The surface this binder covers is a stretch of β-strands, with a neighbouring helix and loops, on a DUF3168 domain-containing protein from Betaproteobacteria. The 72-residue minibinder meets it with two helices, a strand and loops of its own.

Target sequence: MSLFALVKASPACTALLGANPVRLFEFGTAPELQTLPYATYQELYVRPANVLEGAPSTDHVKYQIDLWSTTATEARALGKAIRRAIDSVGIVTFFQNTFDHEARLYRITLHYHQLERIEP

Starting binder: SEEEFEEAFQDFISDVYEDRKNYPDPNTYFYVPGPDDDYDDDKDPIPAAGMTEEDFEELAKRLRKKFRKLFR

Here is the predicted structure of the unmutated complex.
Amino acid sequence: MSLFALVKASPACTALLGANPVRLFEFGTAPELQTLPYATYQELYVRPANVLEGAPSTDHVKYQIDLWSTTATEARALGKAIRRAIDSVGIVTFFQNTFDHEARLYRITLHYHQLERIEP
Amino acid sequence: SEEEFEEAFQDFISDVYEDRKNYPDPNTYFYVPGPDDDYDDDKDPIPAAGMTEEDFEELAKRLRKKFRKLFR
């Protein structure tokens, strides 16, 4: 199940990111003047689990997820909600909370590893 | 395909463990899912100089059980 599908299916996530639309965008595609909080994601790498013959059945995907909010409390709540939603199929290995002085926003950065099954 | 799952899982776990070494800051947390879903931010740091190899082996056991369902 994709990162977007997991977040969309999570009530705790949609309570913060909205529903229809869910404010989770691929890196570089978020519209300007976004409603806060919002999140972006990007694949840092994809490593197929190749077998000698046939198509790969799984991928190891590493994501960076960035969360943006005006308050520290909201940023932490969103981070917890996202971690719970994606913990079912992967593991978060990095969590950093920073304040972006130019944007005047809190940014939480996550690195997330997923073992994703490829359907034929 | 039990063999395919086990090989893919072992590669995944090994890569995750090695990726830890790319974070030289000792204050960077390695997230370890607990036995329950309730965690406390004040208790997020891994005890005593970070995650031990035993802690990681226990994590690997839990992840193997979880991910096996994805392969069925």

All structures and binding effects here are computed rather than measured, and they may be mistaken. Each step makes substitutions in the best binder so far, called the reference.

Step 1. Binder F12, in the first helix, lies against target H60, H113, Q114 and L115, while loop residue P33 grazes target D87. How does the variant with F12→L and P33→K compare with the starting design?

Result: It is predicted to bind about as well, so the reference stays. L12 keeps the same partners and K33 rests on target D87, but the binder shifts and its V16 leaves target H113. A smaller hydrophobic side chain seems adequate at position 12 here.

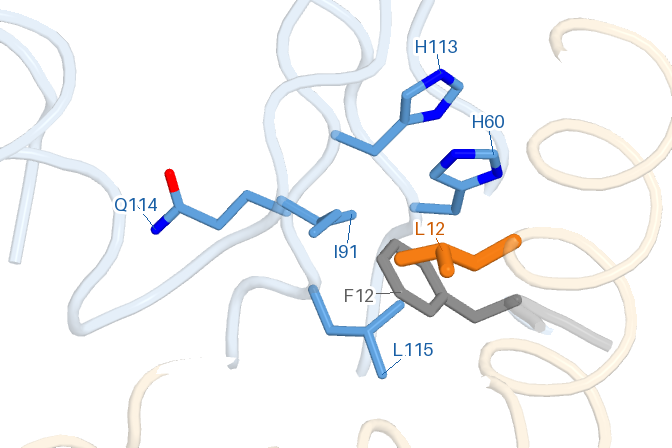
F12→L beside target H60, H113, Q114 and L115, with the old side chain gray, the new one orange and target residues blue. These views use one predicted model apiece and draw its polar contacts as dashes; some don't hold up in repeat predictions, and the text doesn't count them.

Step 2. Binder D11, in the first helix, has no steady partner, and L59, in the second, touches target I91. Do D11→Y and L59→I hurt binding?

Result: No, the prediction is essentially neutral, and neither is kept. Y11 reaches target N50 while I59 nearly loses target I91, so a small gain may offset a small loss.

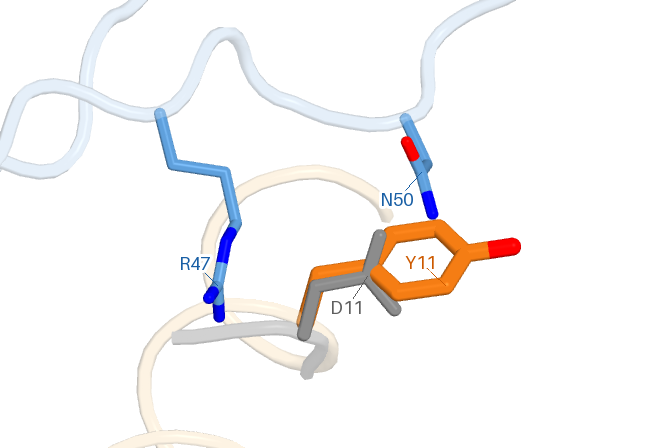
D11→Y with target R47 and N50.

Step 3. Binder F9, in the first helix, brushes target L115, and F67, in the second, covers target V89, G90 and L115. Suppose F9→V and F67→Y are introduced: what happens to binding?

Result: Little change is expected, and the reference stands. In a shifted pose, V9 still only brushes L115, and Y67 hydrogen-bonds to the backbone of target V89 and L115. Binder K66 loses its salt bridge to target D87, perhaps cancelling any benefit.

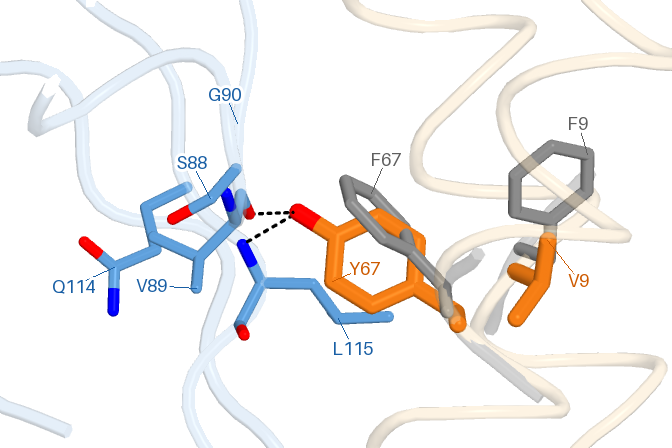
F67→Y and F9→V with target V89, G90 and L115.

Step 4. Binder F12 sits against target H60, H113, Q114 and L115, and F30, in the first strand, against target T93. How does binding compare after F12→R and F30→W?

Result: Predicted binding roughly matches the reference, which is retained. R12 hydrogen-bonds to the backbone of target D59 and Q114, and the larger W30 ring extends to target F94. The binder moves and its D15 loses a salt bridge to target R47, suggesting an even trade.

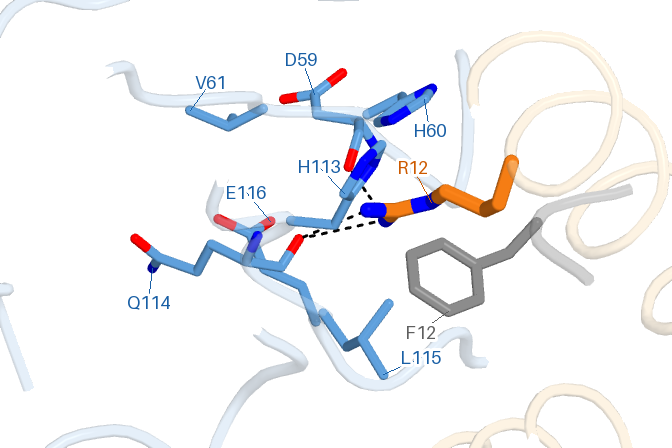
F12→R with target D59, H60, Q114 and L115.

Step 5. In the first helix, binder D11 has no steady contact, while D19 forms a salt bridge with target K62 and a hydrogen bond with target H113. Do D11→F and D19→E cost any affinity?

Result: No, they are predicted to help, and this becomes the reference. The binder repositions, with F11 against target Y45, R47 and H60. The longer E19 keeps the K62 bridge, hydrogen-bonds to target T93 and H111, and touches target F94. Aromatic packing and the acid's extra reach could both contribute, though a ring at position 11 brings no net gain in step 2.

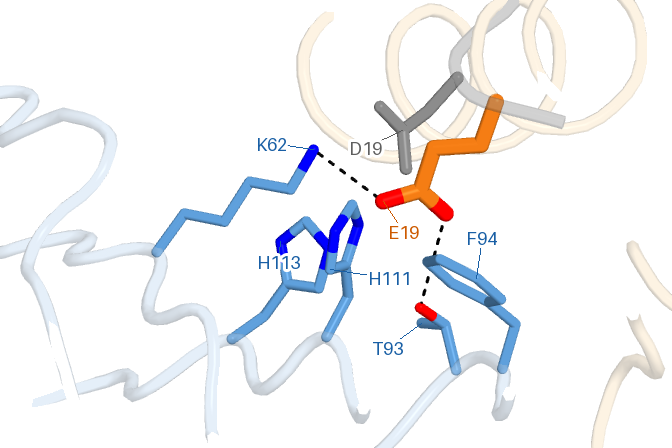
D19→E with target K62, T93, F94, H111 and H113, the old binder laid onto the new pose.

Step 6. Binder E4, early in the first helix, has no lasting contact. Loop residue Y39 lies on target R83 and D87 and hydrogen-bonds to the backbone of target V92. What happens if E4→R and Y39→F are introduced?

Result: Binding is expected to improve, and both carry forward. F39 gives up the hydrogen bond but spreads across target R83, R84 and D87, whose side-chain carbons may suit a plain ring. R4 finds no steady partner, so the contacts do not settle which substitution matters.

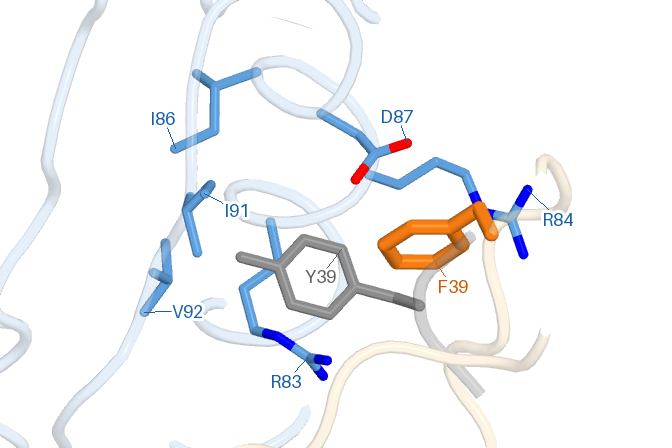
Y39→F with target R83, R84, D87 and V92.

Step 7. Binder D15, in the first helix, touches target Y45 and pairs with the charge of target K62. Strand residue Y31 lies on target R83, V92 and F95, its backbone bonded to that of target T93. How does the variant with D15→H and Y31→I bind?

Result: It is predicted to bind far more weakly than the reference and is dropped. H15 hydrogen-bonds to target Y45 but loses K62, while I31 keeps the old partners and adds target F94. The salt bridge from binder E7 to target R47 also goes. A poorly fitting ring at 15, or the missing one at 31, could be responsible.

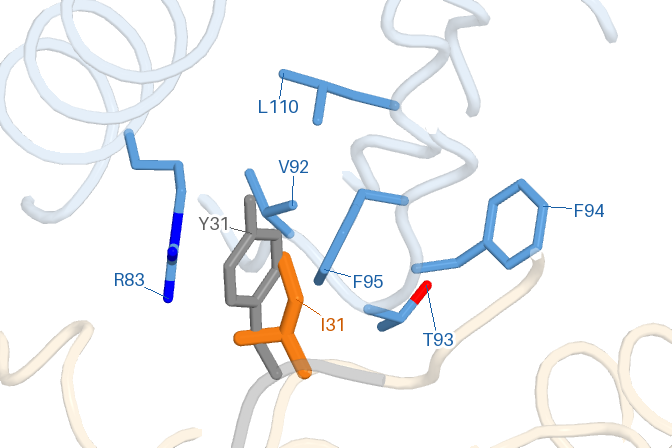
Y31→I with target R83, V92, T93, F94 and F95.

Step 8. Binder R4 has no steady partner, and T28, in the first strand, touches target F94 and hydrogen-bonds to target Q96. Do R4→E and T28→V hurt binding?

Result: Yes, predicted binding suffers, and the reference stays. V28 touches both residues but has no hydroxyl for the hydrogen bond. E4 only skims target P56, and binder D37 ends up near the like charge of target D87. The lost bond and the repulsion are both plausible costs.

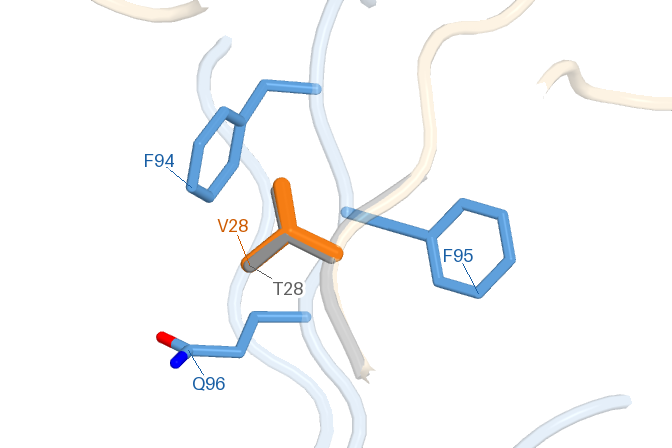
T28→V with target F94, F95 and Q96.

Step 9. Binder Y29, in the first strand, lies against target F95 and pairs with its backbone, while F39 covers target R83, R84 and D87. Suppose Y29→L and F39→Q are made: what follows?

Result: Binding is expected to weaken greatly, and neither is kept. No reliable arrangement of the complex emerges, so there are no new contacts to read. Removing two aromatic rings at once may take away too much packing surface.

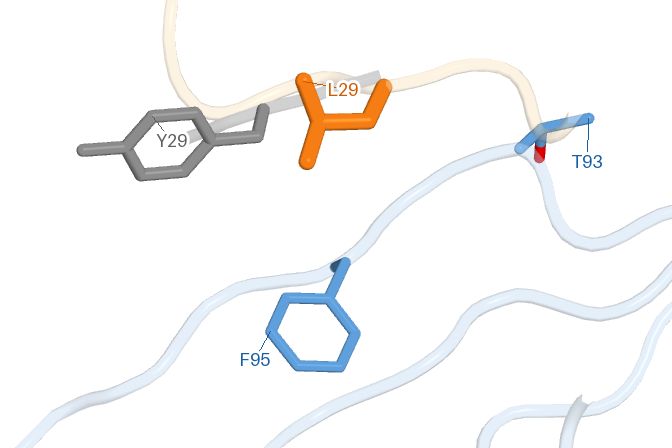
Y29→L with target T93 and F95.

Step 10. Binder R4 still lacks a steady contact, and D15 sits against target Y45 and K62, forming a salt bridge with the lysine. How does the variant with R4→L and D15→W compare?

Result: Its computed binding is far weaker than that of the reference, and it is discarded. The binder cannot be placed with confidence. Tryptophan may be too bulky for the space at 15, although L4 cannot be cleared of blame.

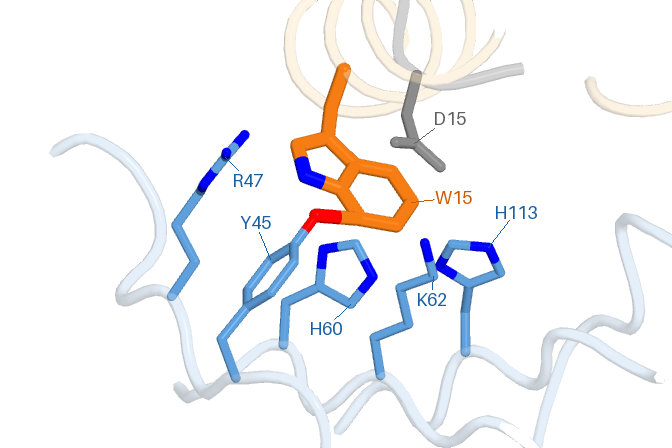
D15→W with target Y45, R47, H60 and K62.

Step 11. Binder loop residue Y23 touches target F94. F71, ending the second helix, lies on target T58 and hydrogen-bonds to it through its own backbone. Are Y23→N and F71→L harmful?

Result: No, they help in the prediction and join the reference. N23 keeps F94 and adds a hydrogen bond to target Q96. L71 nestles among target V51, T58 and L115, and binder S1 pairs with the backbone of V51. Leucine may fit this largely aliphatic patch better than a flat ring, though the amide at 23 could matter as much.

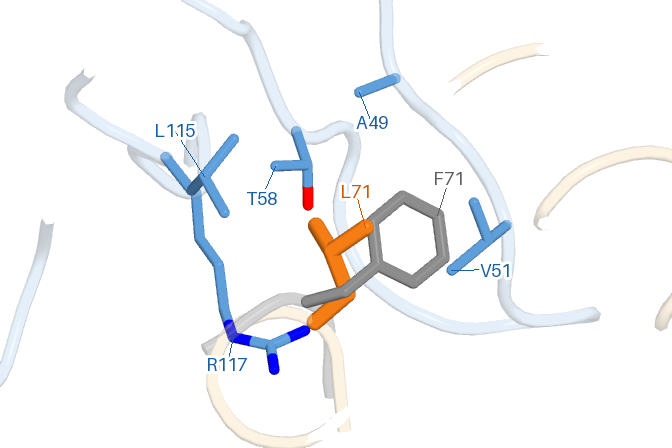
F71→L with target V51, T58 and L115.

Step 12. Binder R4 now rests on target N50 and V51, while D15 has a hydrogen bond to target Y45 and a salt bridge to target K62. What happens with R4→N and D15→R?

Result: Little change is predicted, so the reference holds. N4 makes only glancing contact, and R15 stays on target Y45 without either polar interaction. Binder E19 gains hydrogen bonds to target T93 and H113, possibly compensating. The D15 salt bridge thus appears dispensable, and its loss alone is unlikely to explain steps 7 and 10.

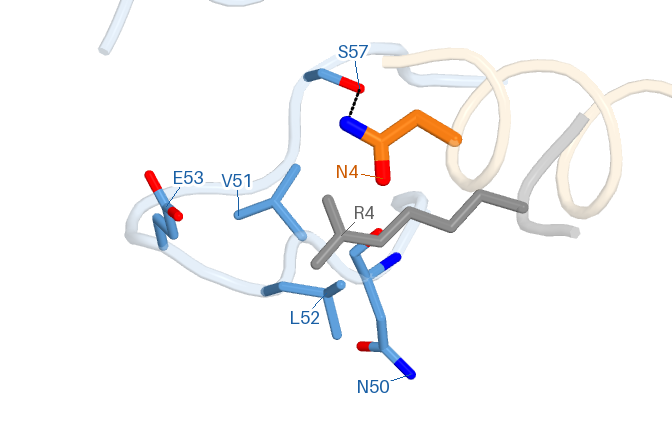
R4→N with target N50, V51 and L52.

Step 13. Binder R20, in the first helix, and P45, in the second strand, have no steady partners. The terminal R72 hydrogen-bonds through its backbone to target R117. How does binding compare after R20→Y, P45→L and R72→Q?

Result: The variant is predicted to bind more tightly and becomes the reference. L45 reaches target F95, Y20 finds no partner, and Q72 keeps the backbone bond. Binder D41 gains salt bridges to target R76 and R83, and binder D42 to R76, although N23 loses its bond to target Q96. Replacing proline may let the acidic loop settle, and removing two arginines may suit this basic surface.

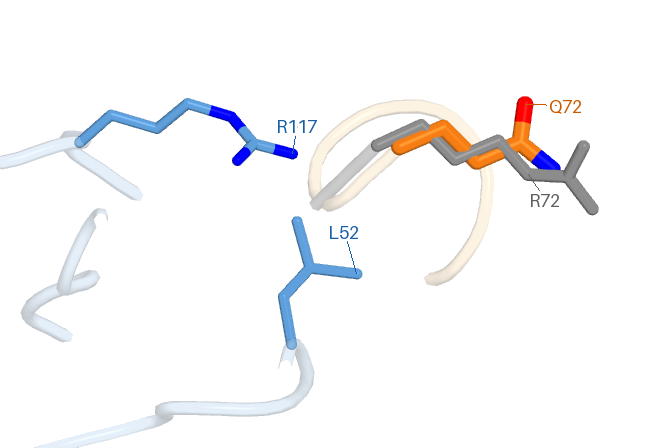
R72→Q with target L52 and R117.

Step 14. Binder loop residue D25 just grazes target Q96, and L45 leans on target F95. Do D25→P and L45→A hurt binding?

Result: Yes, modelled binding suffers badly, and both are rejected. Neither new residue holds a target contact, and the binder shifts so that its S1, R4 and F5 lose their hold on target V51. Alanine is probably too short to reach F95, and proline may also distort its loop.

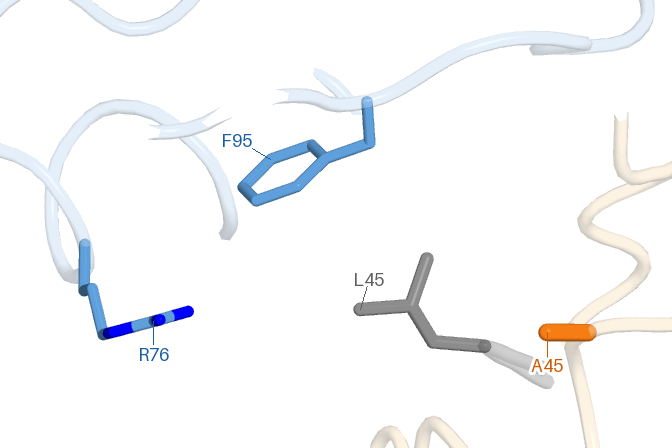
L45→A with target R76 and F95.

Step 15. Binder N27, just before the first strand, hydrogen-bonds to the backbone of target N97. L70, in the second helix, covers target V89, G90, I91 and L115. Suppose N27→M and L70→N are introduced: what becomes of binding?

Result: It is expected to weaken sharply, so the reference stays. M27 touches target F94 but loses the N97 bonds, and N70 leaves the hydrophobic patch for target S88 as the pose moves. Each site seems to receive the opposite of the polarity that suits it.

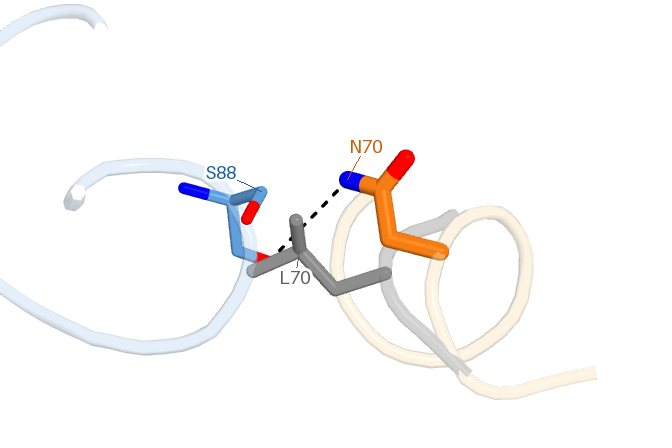
L70→N with target S88, the old binder laid onto the new pose.

Step 16. Binder Y29 pairs with target F95, loop residue D42 forms salt bridges with target R76 and K80, and F67 lies on target I91 and L115. How does the variant with Y29→H, D42→T and F67→Y bind?

Result: It binds far more weakly in the prediction and is not kept. H29 and Y67 retain their partners, but T42 loses the salt bridges, and the binder's N-terminal residues release target V51. The missing charge is a likely cause, since F67→Y is tolerated in step 3, but that involves an earlier pose, and H29 may also contribute.

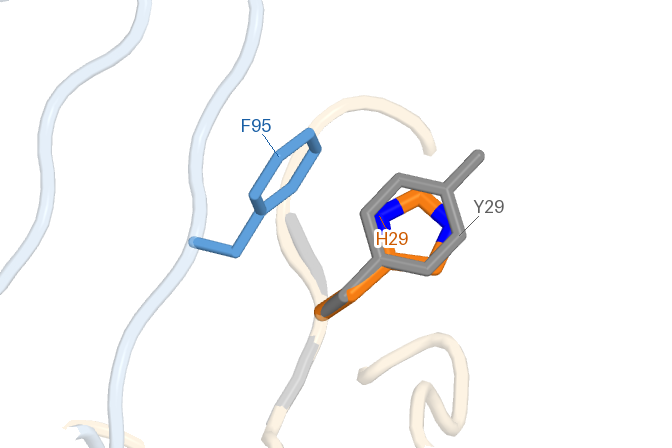
Y29→H with target F95.

The best design is the reference from step 13, which has a confidently modelled interface and is predicted to bind far better than the start. It carries E4→R, D11→F, D19→E, R20→Y, Y23→N, Y39→F, P45→L, F71→L and R72→Q.

Final binder: SEERFEEAFQFFISDVYEEYKNNPDPNTYFYVPGPDDDFDDDKDLIPAAGMTEEDFEELAKRLRKKFRKLLQ

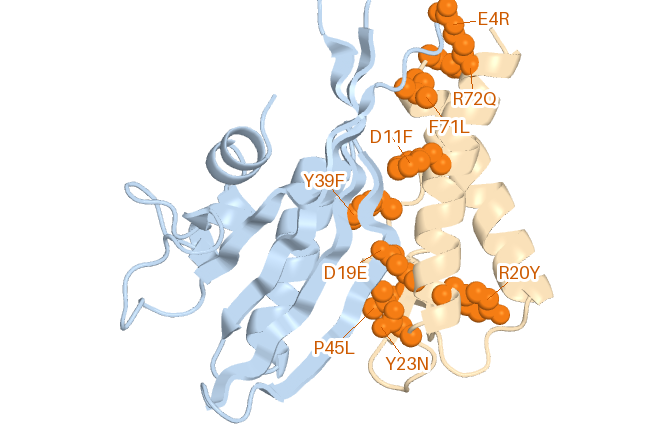
The whole final complex, with the target pale blue, the binder pale orange and side chains that differ from the start as orange spheres.

Because the substitutions come in groups, advice on any one position is an inference. Along the first helix, the predictions favor an aromatic residue at binder position 11 against target Y45, R47 and H60, together with glutamate at 19 reaching target K62 and H111. They favor backbone pairing from binder 27, 29 and 31 to target N97, F95 and T93, with asparagine at 27, a hydroxyl at 28 for target Q96, and tyrosines at 29 and 31. Nearby, a small amide at 23 and leucine at 45 cover target F94 and F95.

Facing the target's basic helix, the predictions favor phenylalanine at binder 39 and acids at 41 and 42 for target R76, K80 and R83. Hydrophobic side chains at binder 67, 70 and 71 suit the patch around target V51, V89, I91 and L115. The changes to avoid are those found in the designs with the largest predicted losses: a ring at 15, proline at 25, methionine at 27, smaller replacements for the strand tyrosines, a polar amide at 39 or 70, loss of the acid at 42, and alanine in place of leucine at 45.